The surface this nanobody covers is a mostly helical face of a four helix bundle protein, formed by one stretch near the start of the chain and another near its end. Acidic, basic and amide side chains surround a small patch of leucine and alanine.

Target sequence: MAKNDLSDRLLDLSAEVIQIVGRLRKTAAGRHIGNQLIRSGTSAGANYEEACAAESRADFIHKLQIVLKEVRECNYWLRLVAKTKLLPNNDRCLIALIQESMELTNIMAKSIVTAKRS

Starting nanobody: QVQLVESGGGMVQPGGSLRLSCAASGFDFSEYAMSWVRRAPGKGPEWVSVIWAVYGNTSYADSVEGRFTISRDNAKNTLYLQMNSLKPEDTALYYCAIVILALGGLRVRYWGQGTQVTVSS

Structure prediction before any mutation:
Amino acid sequence: MAKNDLSDRLLDLSAEVIQIVGRLRKTAAGRHIGNQLIRSGTSAGANYEEACAAESRADFIHKLQIVLKEVRECNYWLRLVAKTKLLPNNDRCLIALIQESMELTNIMAKSIVTAKRS
Amino acid sequence: QVQLVESGGGMVQPGGSLRLSCAASGFDFSEYAMSWVRRAPGKGPEWVSVIWAVYGNTSYADSVEGRFTISRDNAKNTLYLQMNSLKPEDTALYYCAIVILALGGLRVRYWGQGTQVTVSS
């Protein structure tokens, strides 16, 4: 795998979030959750890019903590989409997004622990 | 370089069993979802199964559910497919694959060379 594979994974998460939001039921709840999904899903990747350019270990850890918060929030909104049937629970893209955001949450948490110990 | 090396294929009678293995190297196996994909003669690729890395959730194509079991050993960087109750329709070249999120769900990022499974009388 190339260096910055996490950057690519977070970019792909962002792209899929944008696509799935366009398919949510057009209700007040769908618009609200869609806005939250776009903000959290795209902000995770953007903050990861800033972490990659961090000027100190403390700055790097701080930026990764922001990424972690955003990916966790994104996962929450995706699970809420499924629970409220704003998309069908068997939607393959929704399932993939829920699983990938869970994977990335774990990876970010581990990265922070590793960075704090060095 | 990413390497995916499948093994365990062969000839088997209908109703038989085989276990496929895939040795993975060149990437952090423990962080990527993995899949088995098959290509039957004259057909395009068909996803067989997927397993996620961290939580180990699995999914199967309808045609194999209940008969095939995907598993992984992250300590050994190895992916497995246990195939039971094999049918002639399962005859195909079976590929180990790394999958990624893409538009429309999951997409294969890397393929192995495949291992042949032939089910016939």
């Amino acid at each position: 795998m190339a260096k910055n594979d996490l950057s690519d994974r977070l970019l792909d998460l962002s792209a899929e979030v944008i696509q799935i939001v366009g398919r949510l039921r057009k209700t007040a709840a769908g618009r609200h959750i869609g806005n939250q999904l776009i903000r959290s899903g795209t902000s995770a990747g953007a903050n990861y890019e800033e972490a990659c350019a961090a000027e100190s270990r403390a700055d790097f850890i701080h930026k990764l903590q922001i990424v972690l918060k955003e990916v966790r929030e994104c996962n929450y909104w995706l699970r809420l989409v499924a629970k409220t049937k704003l998309l069908p629970n068997n939607d393959r893209c929704l399932i993939a997004l829920i699983q990938e955001s869970m994977e990335l949450t774990n990876i970010m948490a581990k990265s922070i622990v590793t960075a704090k110990r060095s | 370089q990413v390497q995916l090396v499948e093994s365990g294929g062969g000839m088997v009678q209908p109703g038989g069993s085989l276990r496929l293995s895939c040795a993975a190297s060149g990437f952090d196996f423990s962080e990527y979802a993995m899949s088995w994909v098959r290509r039957a003669p004259g057909k395009g690729p068909e996803w067989v199964s997927v397993i996620w890395a961290v939580y180990g959730n699995t999914s199967y194509a309808d045609s194999v559910e209940g008969r095939f079991t995907i598993s992984r050993d992250n300590a050994k960087n190895t992916l497995y497919l246990q195939m039971n109750s094999l049918k002639p329709e399962d005859t195909a070249l079976y590929y180990c694959a790394i999958v990624i999120l893409a538009l429309g769900g999951l997409r294969v990022r890397y393929w192995g060379q495949g291992t042949q499974v032939t089910v016939s009388s």

All structures and outcomes here are a model's predictions, plausible but untested by experiment. Numbering runs sequentially along each chain, without an antibody scheme. Each round makes swaps in the template, the best nanobody so far, and is compared with it.

## Round 1: Two arginines

E31→R in CDR1 and W52→R in CDR2 are predicted to be severely damaging. In the template, E31 hydrogen-bonds through its backbone to target R9 and touches I107, while W52 lies against target Q99 and E103. The variant cannot be placed reliably, so neither arginine can be singled out.

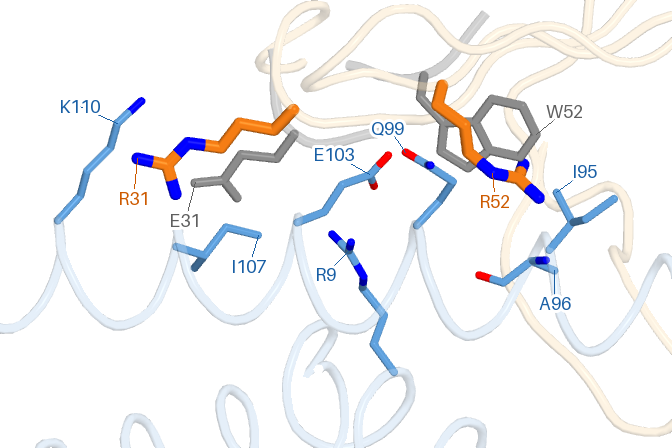
E31→R and W52→R near target R9, Q99 and E103, with old side chains gray, new ones orange and target residues blue. Dashes in these pictures mark polar contacts in a single prediction; the description keeps to bonds found in a majority of the models.

## Round 2: Along CDR3

With I98→V and G104→Q, the design ranks lower. The shorter valine gives up isoleucine's contact with target M1, whereas Q104 keeps the backbone hydrogen bond to target E16. The lost packing is a plausible cause, though replacing a flexible glycine could also matter.

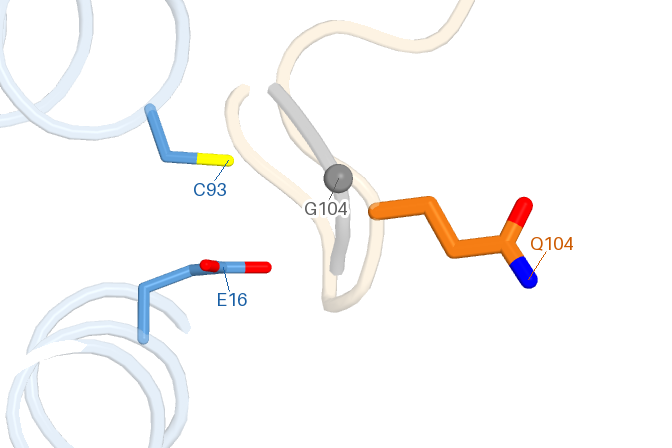
G104→Q beside target E16 and C93.

## Round 3: Two leucines

E31→L and N57→L make the nanobody much less likely to bind, by the model. No dependable pose emerges. Leucine cannot reproduce the hydrogen bond from CDR2's N57 to target Q99, which may be part of the cost.

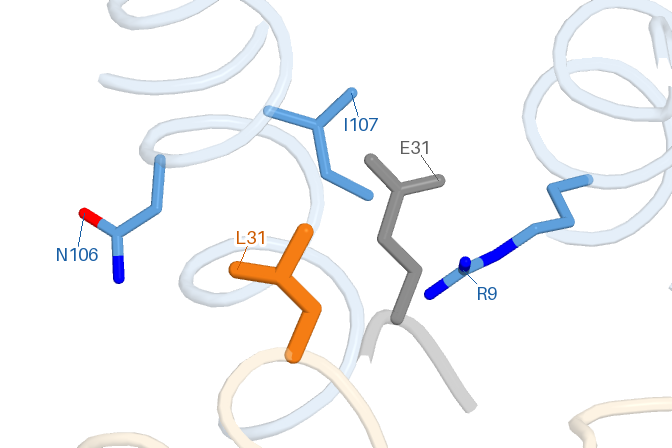
E31→L with target R9, N106 and I107.

## Round 4: Tyrosine and glycine

Pairing W52→Y with L103→G in CDR3 ranks far lower. The template's tryptophan covers target Q99 and E103, and its leucine meets target Q19. Both replacements offer less packing surface, but the variant's position is too uncertain to show which contacts survive.

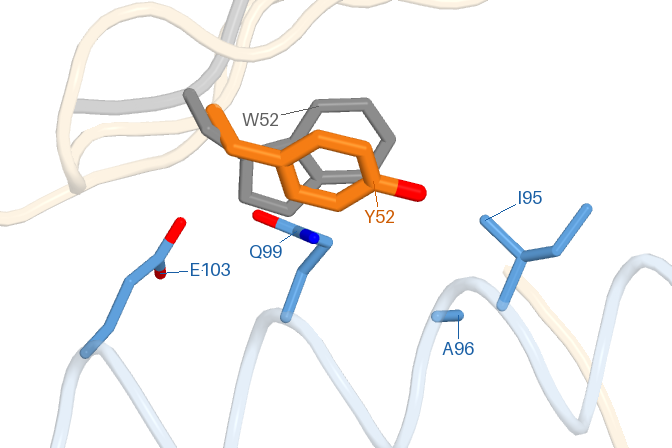
W52→Y near target I95, A96, Q99 and E103.

## Round 5: The CDR3 leucines

L101→K with L106→I is predicted to weaken binding greatly, and leaves no trustworthy pose. L101 normally nestles among target L13, E16, A96 and E100, with L106 also against target A96. Despite the nearby acids, burying a charge in this partly greasy patch is probably costly.

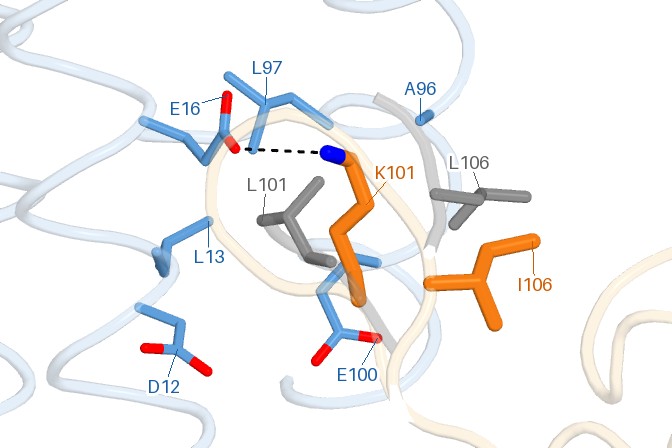
L101→K and L106→I among target L13, E16, A96 and E100.

## Round 6: Glutamine and histidine

The variant carrying W52→Q and L103→H ranks far lower. Polar groups replace the ring over target Q99 and E103 and the leucine against target Q19. Lost hydrophobic packing would fit, although the model settles on no clear arrangement.

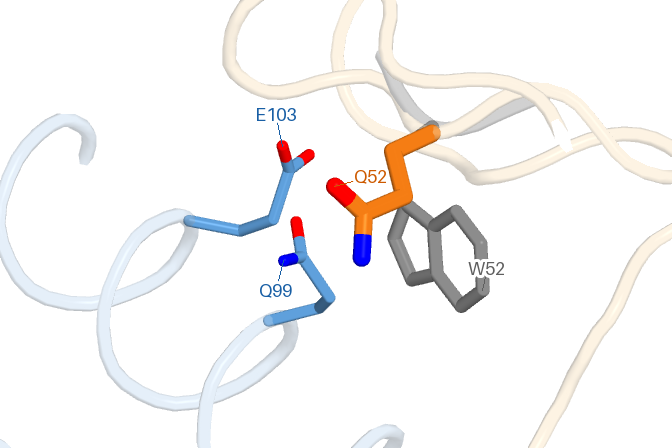
W52→Q near target Q99 and E103, with the variant laid onto the earlier design's pose.

## Round 7: Two shorter residues

E31→D and A102→G are predicted to be advantageous, and both enter the template. D31 retains the contacts with target R9 and I107 and adds a salt bridge to K110, suggesting that the shorter acid positions its charge better. In CDR3, position 102 still only grazes target E16, while L103 leaves target Q19.

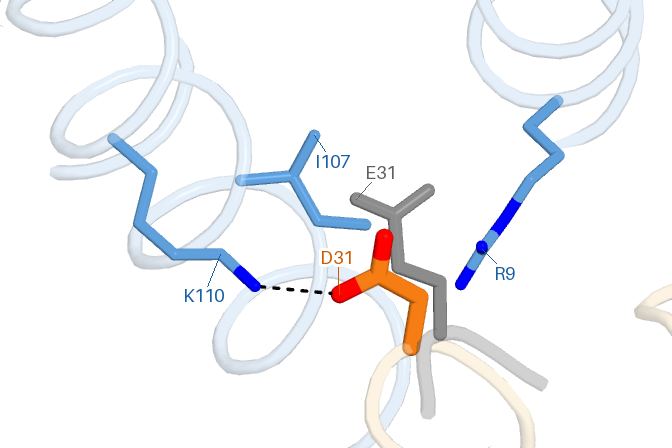
E31→D with target R9, I107 and K110.

## Round 8: Either side of L101

I100→L and G102→I leave the design much less likely to bind, by the model. Position 100 loses its faint contact with target D12, and I102 merely brushes target E16. Although L103 regains target Q19, N57 parts from target Q99 and L101 from target A96, so reshaping CDR3 may disturb the wider interface.

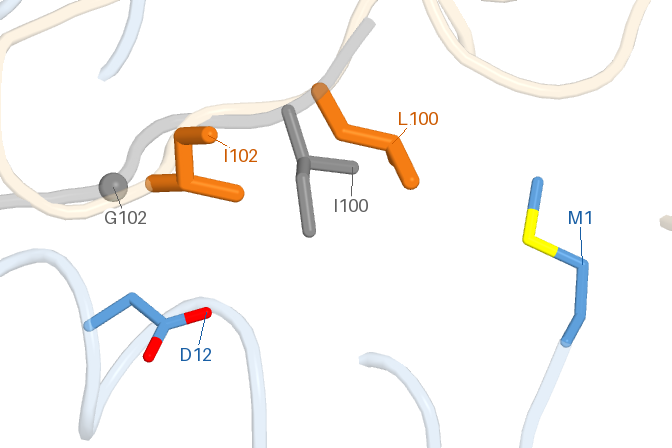
I100→L and G102→I with target M1 and D12.

## Round 9: Histidine and asparagine

Together, D31→H and W52→N are predicted to be very damaging. H31 picks up target L6 but forfeits the K110 salt bridge. N52 hydrogen-bonds to target Q99, yet N57 loses its own bond there, and V54 comes away from target E103. The new contacts apparently cannot repay those losses.

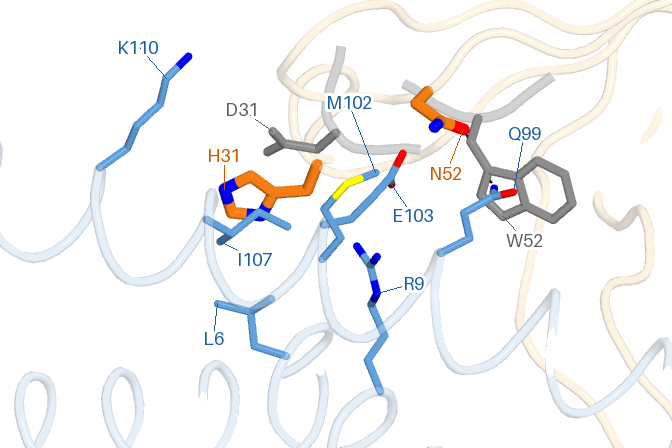
D31→H and W52→N near target L6, Q99, E103 and K110.

## Round 10: Hydrophobic swaps in CDR2

W52→F plus V54→L ranks far lower. The template's V54 fits against target M102, E103 and N106. Leucine might crowd that spot while phenylalanine covers less than tryptophan, but there is no reliable pose to check this against.

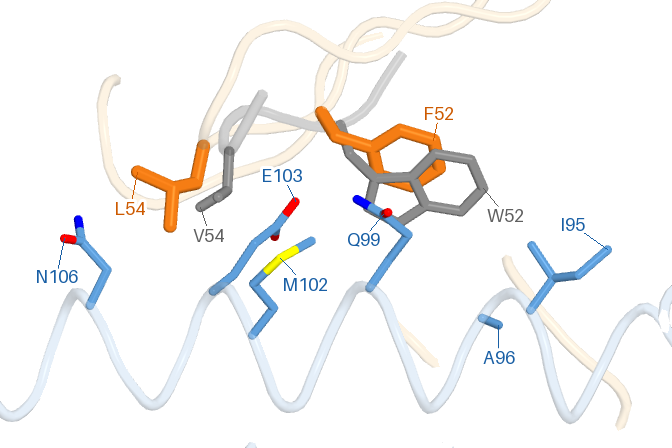
W52→F and V54→L near target Q99, M102, E103 and N106.

## Round 11: Threonine and glycine

V54→T and L103→G are predicted to strengthen binding, and both are carried forward. Threonine has valine's branched shape, and its hydroxyl adds a hydrogen bond to target E103 alongside the backbone one. G103 trades leucine's contact with target A15 for a backbone bond to E16, while L101 gains target D12 and L97. Either loop could supply the benefit.

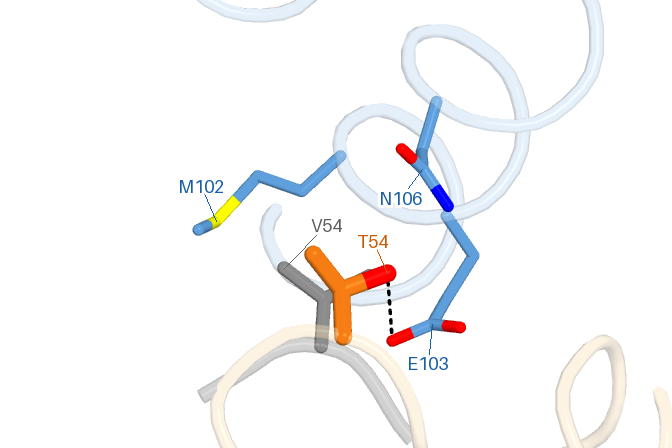
V54→T beside target M102, E103 and N106.

## Round 12: Tyrosine and valine

With W52→Y and T54→V, the nanobody is less likely to bind, by the model. Tyrosine still rests on target Q99 and E103, but valine cannot make threonine's side-chain bond to that glutamate. This supports a role for the threonine hydroxyl without separating it from the ring change.

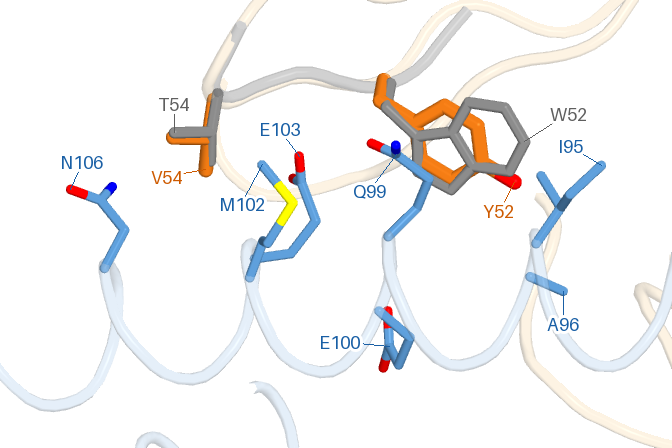
W52→Y and T54→V with target Q99, E103 and N106.

## Round 13: Valine and leucine

Y32→V in CDR1 and G104→L are predicted to weaken binding. Valine hardly reaches target M1 and R9, where the tyrosine ring sits. Binder positions 103 and 104 both lose their backbone bonds to target E16, perhaps because leucine restricts the turn of the loop.

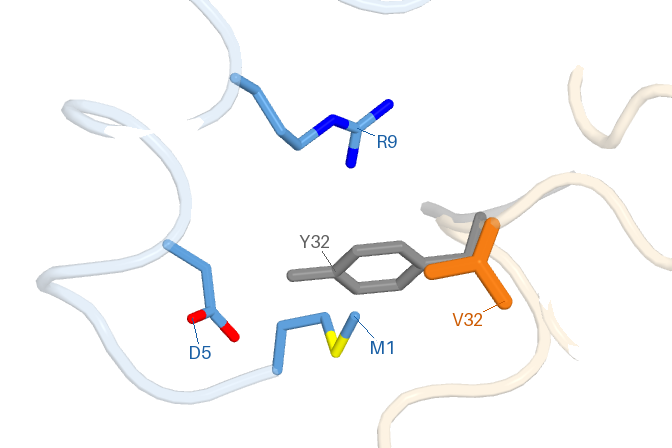
Y32→V near target M1, D5 and R9.

## Round 14: Two serines

T54→S and G103→S are predicted to be tolerated, ranking about level with the template, which stays unchanged. S54 hydrogen-bonds to target N106 instead of E103, and CDR3's backbone bonds to target E16 disappear. The contacts do not explain why this costs so little.

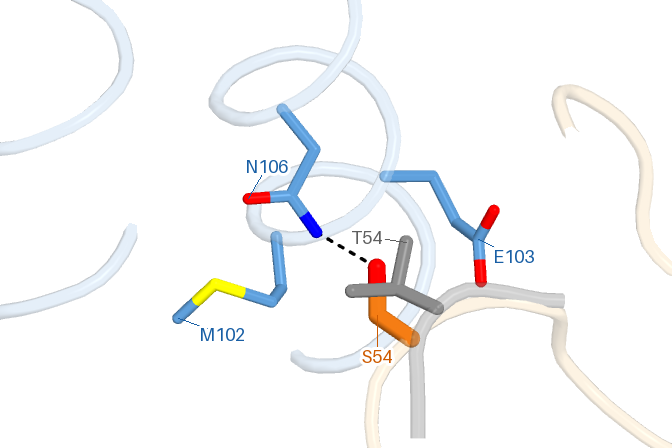
T54→S with target M102, E103 and N106.

## Round 15: Threonine and lysine

I100→T with G103→K ranks higher and becomes the template. Where isoleucine skims target D12, T100 leans on target R9, and binder R107 now forms a salt bridge with D12. K103 keeps the backbone bond to target E16 without forming a salt bridge, while G104 loses its bond there and L101 leaves target D12. The gain may therefore come from the loop resettling.

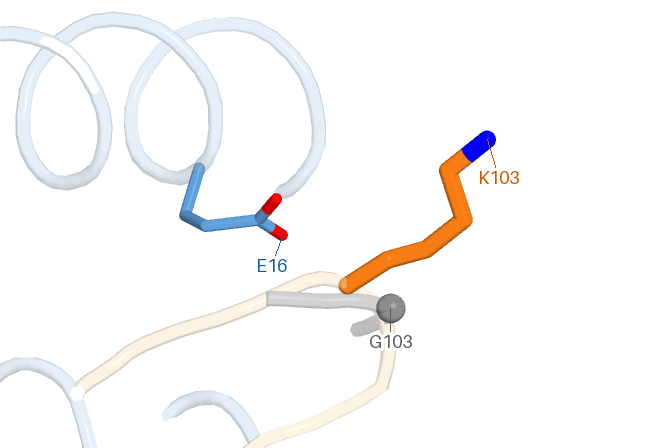
G103→K beside target E16.

## Round 16: Leucine and proline

F27→L in CDR1 and T100→P are predicted to be highly damaging, with no credible placement on the target. F27 has only a glancing contact with target M1, whereas T100 sits against target R9. Proline may distort CDR3 just before L101, though F27 could also support its own loop.

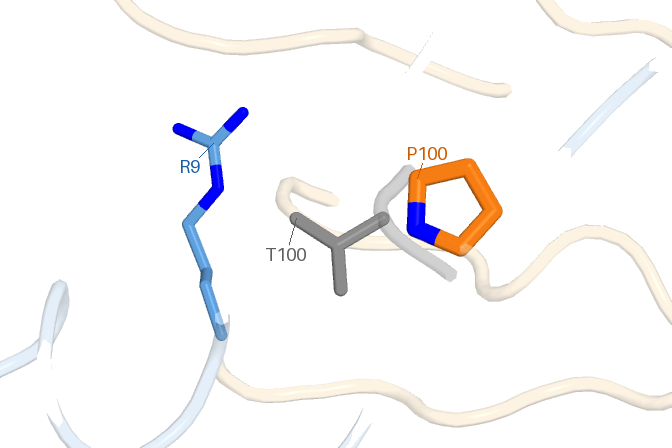
T100→P beside target R9.

## Round 17: Two phenylalanines

After W52→F and K103→F, the design is far less likely to bind, by the model. F52 still contacts target Q99 and E103, but N57's hydrogen bond and T54's backbone bond to those residues vanish. F103 also loses the bond to target E16. Tryptophan may help hold its neighbours in register.

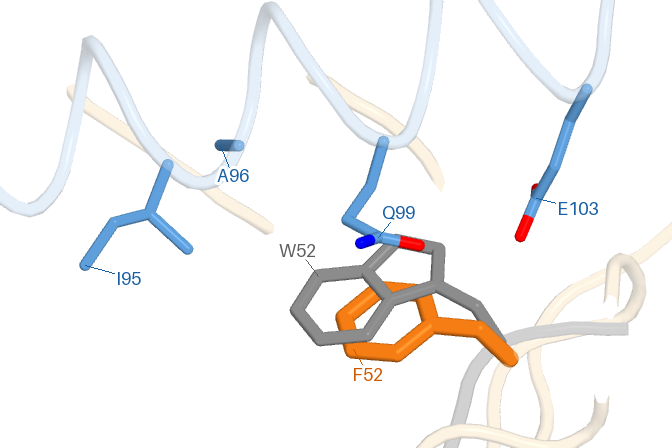
W52→F near target I95, A96, Q99 and E103.

## Round 18: Asparagine and arginine

W52→N and Y55→R are predicted to weaken binding sharply. N52 only skims target I95, I98 and Q99, and R55 abandons tyrosine's contact with target M102. The nanobody shifts, losing contacts as distant as target M1 and D5, which suggests that the CDR2 rings help seat it.

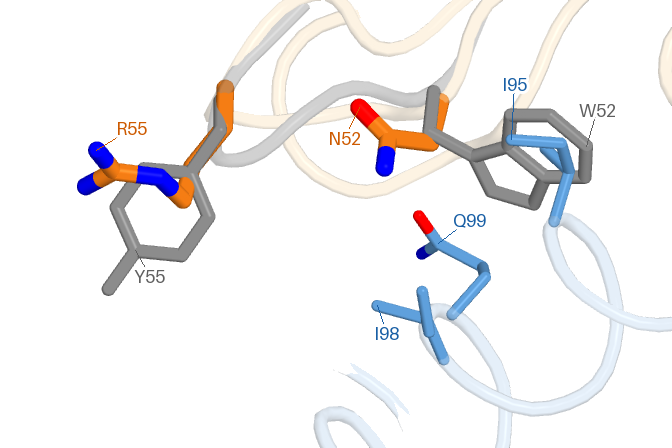
W52→N and Y55→R near target I95, I98 and Q99, with the old binder laid onto the new pose.

## What this target wants

The best variant is the round 15 template, carrying E31→D, V54→T, I100→T, A102→G and L103→K. It ranks far higher than the start, and its interface is predicted with confidence.

Final nanobody: QVQLVESGGGMVQPGGSLRLSCAASGFDFSDYAMSWVRRAPGKGPEWVSVIWATYGNTSYADSVEGRFTISRDNAKNTLYLQMNSLKPEDTALYYCAIVTLGKGGLRVRYWGQGTQVTVSS

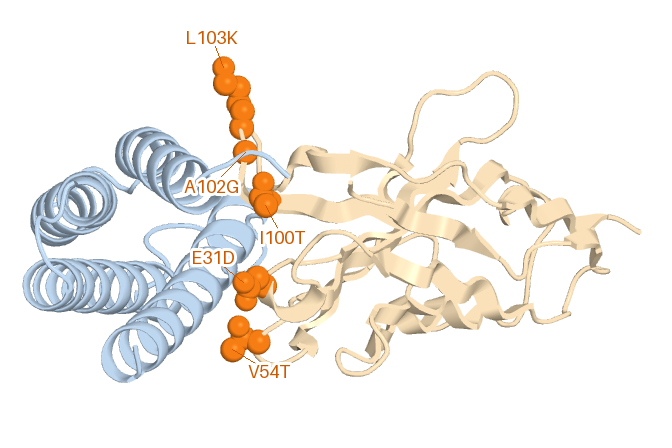
The final complex, with the target pale blue, the binder pale orange and side chains that differ from the start as orange spheres.

Because the swaps come in pairs, individual preferences remain inferences. In CDR1, the predictions favor a short acid at 31 facing target K110, and tyrosine at 32 over target M1, D5 and R9. In CDR2, they favor tryptophan at 52 across target Q99 and E103, a small hydroxyl-bearing residue at 54, Y55 against target M102, and N57 bonding to target Q99.

In CDR3, they favor hydrophobic L101 in the patch around target L13, A96 and L97, flanked by threonine and glycine. Binder position 103 accepts glycine or lysine, reaching target E16 through its backbone, while R107 and R109 pair with target D12 and D5.

The changes to avoid, by the model, are replacing W52 or G104, removing the acid at 31, and introducing proline at 100, charge at 101 or bulk at 102. Every variant containing one of these ranks lower.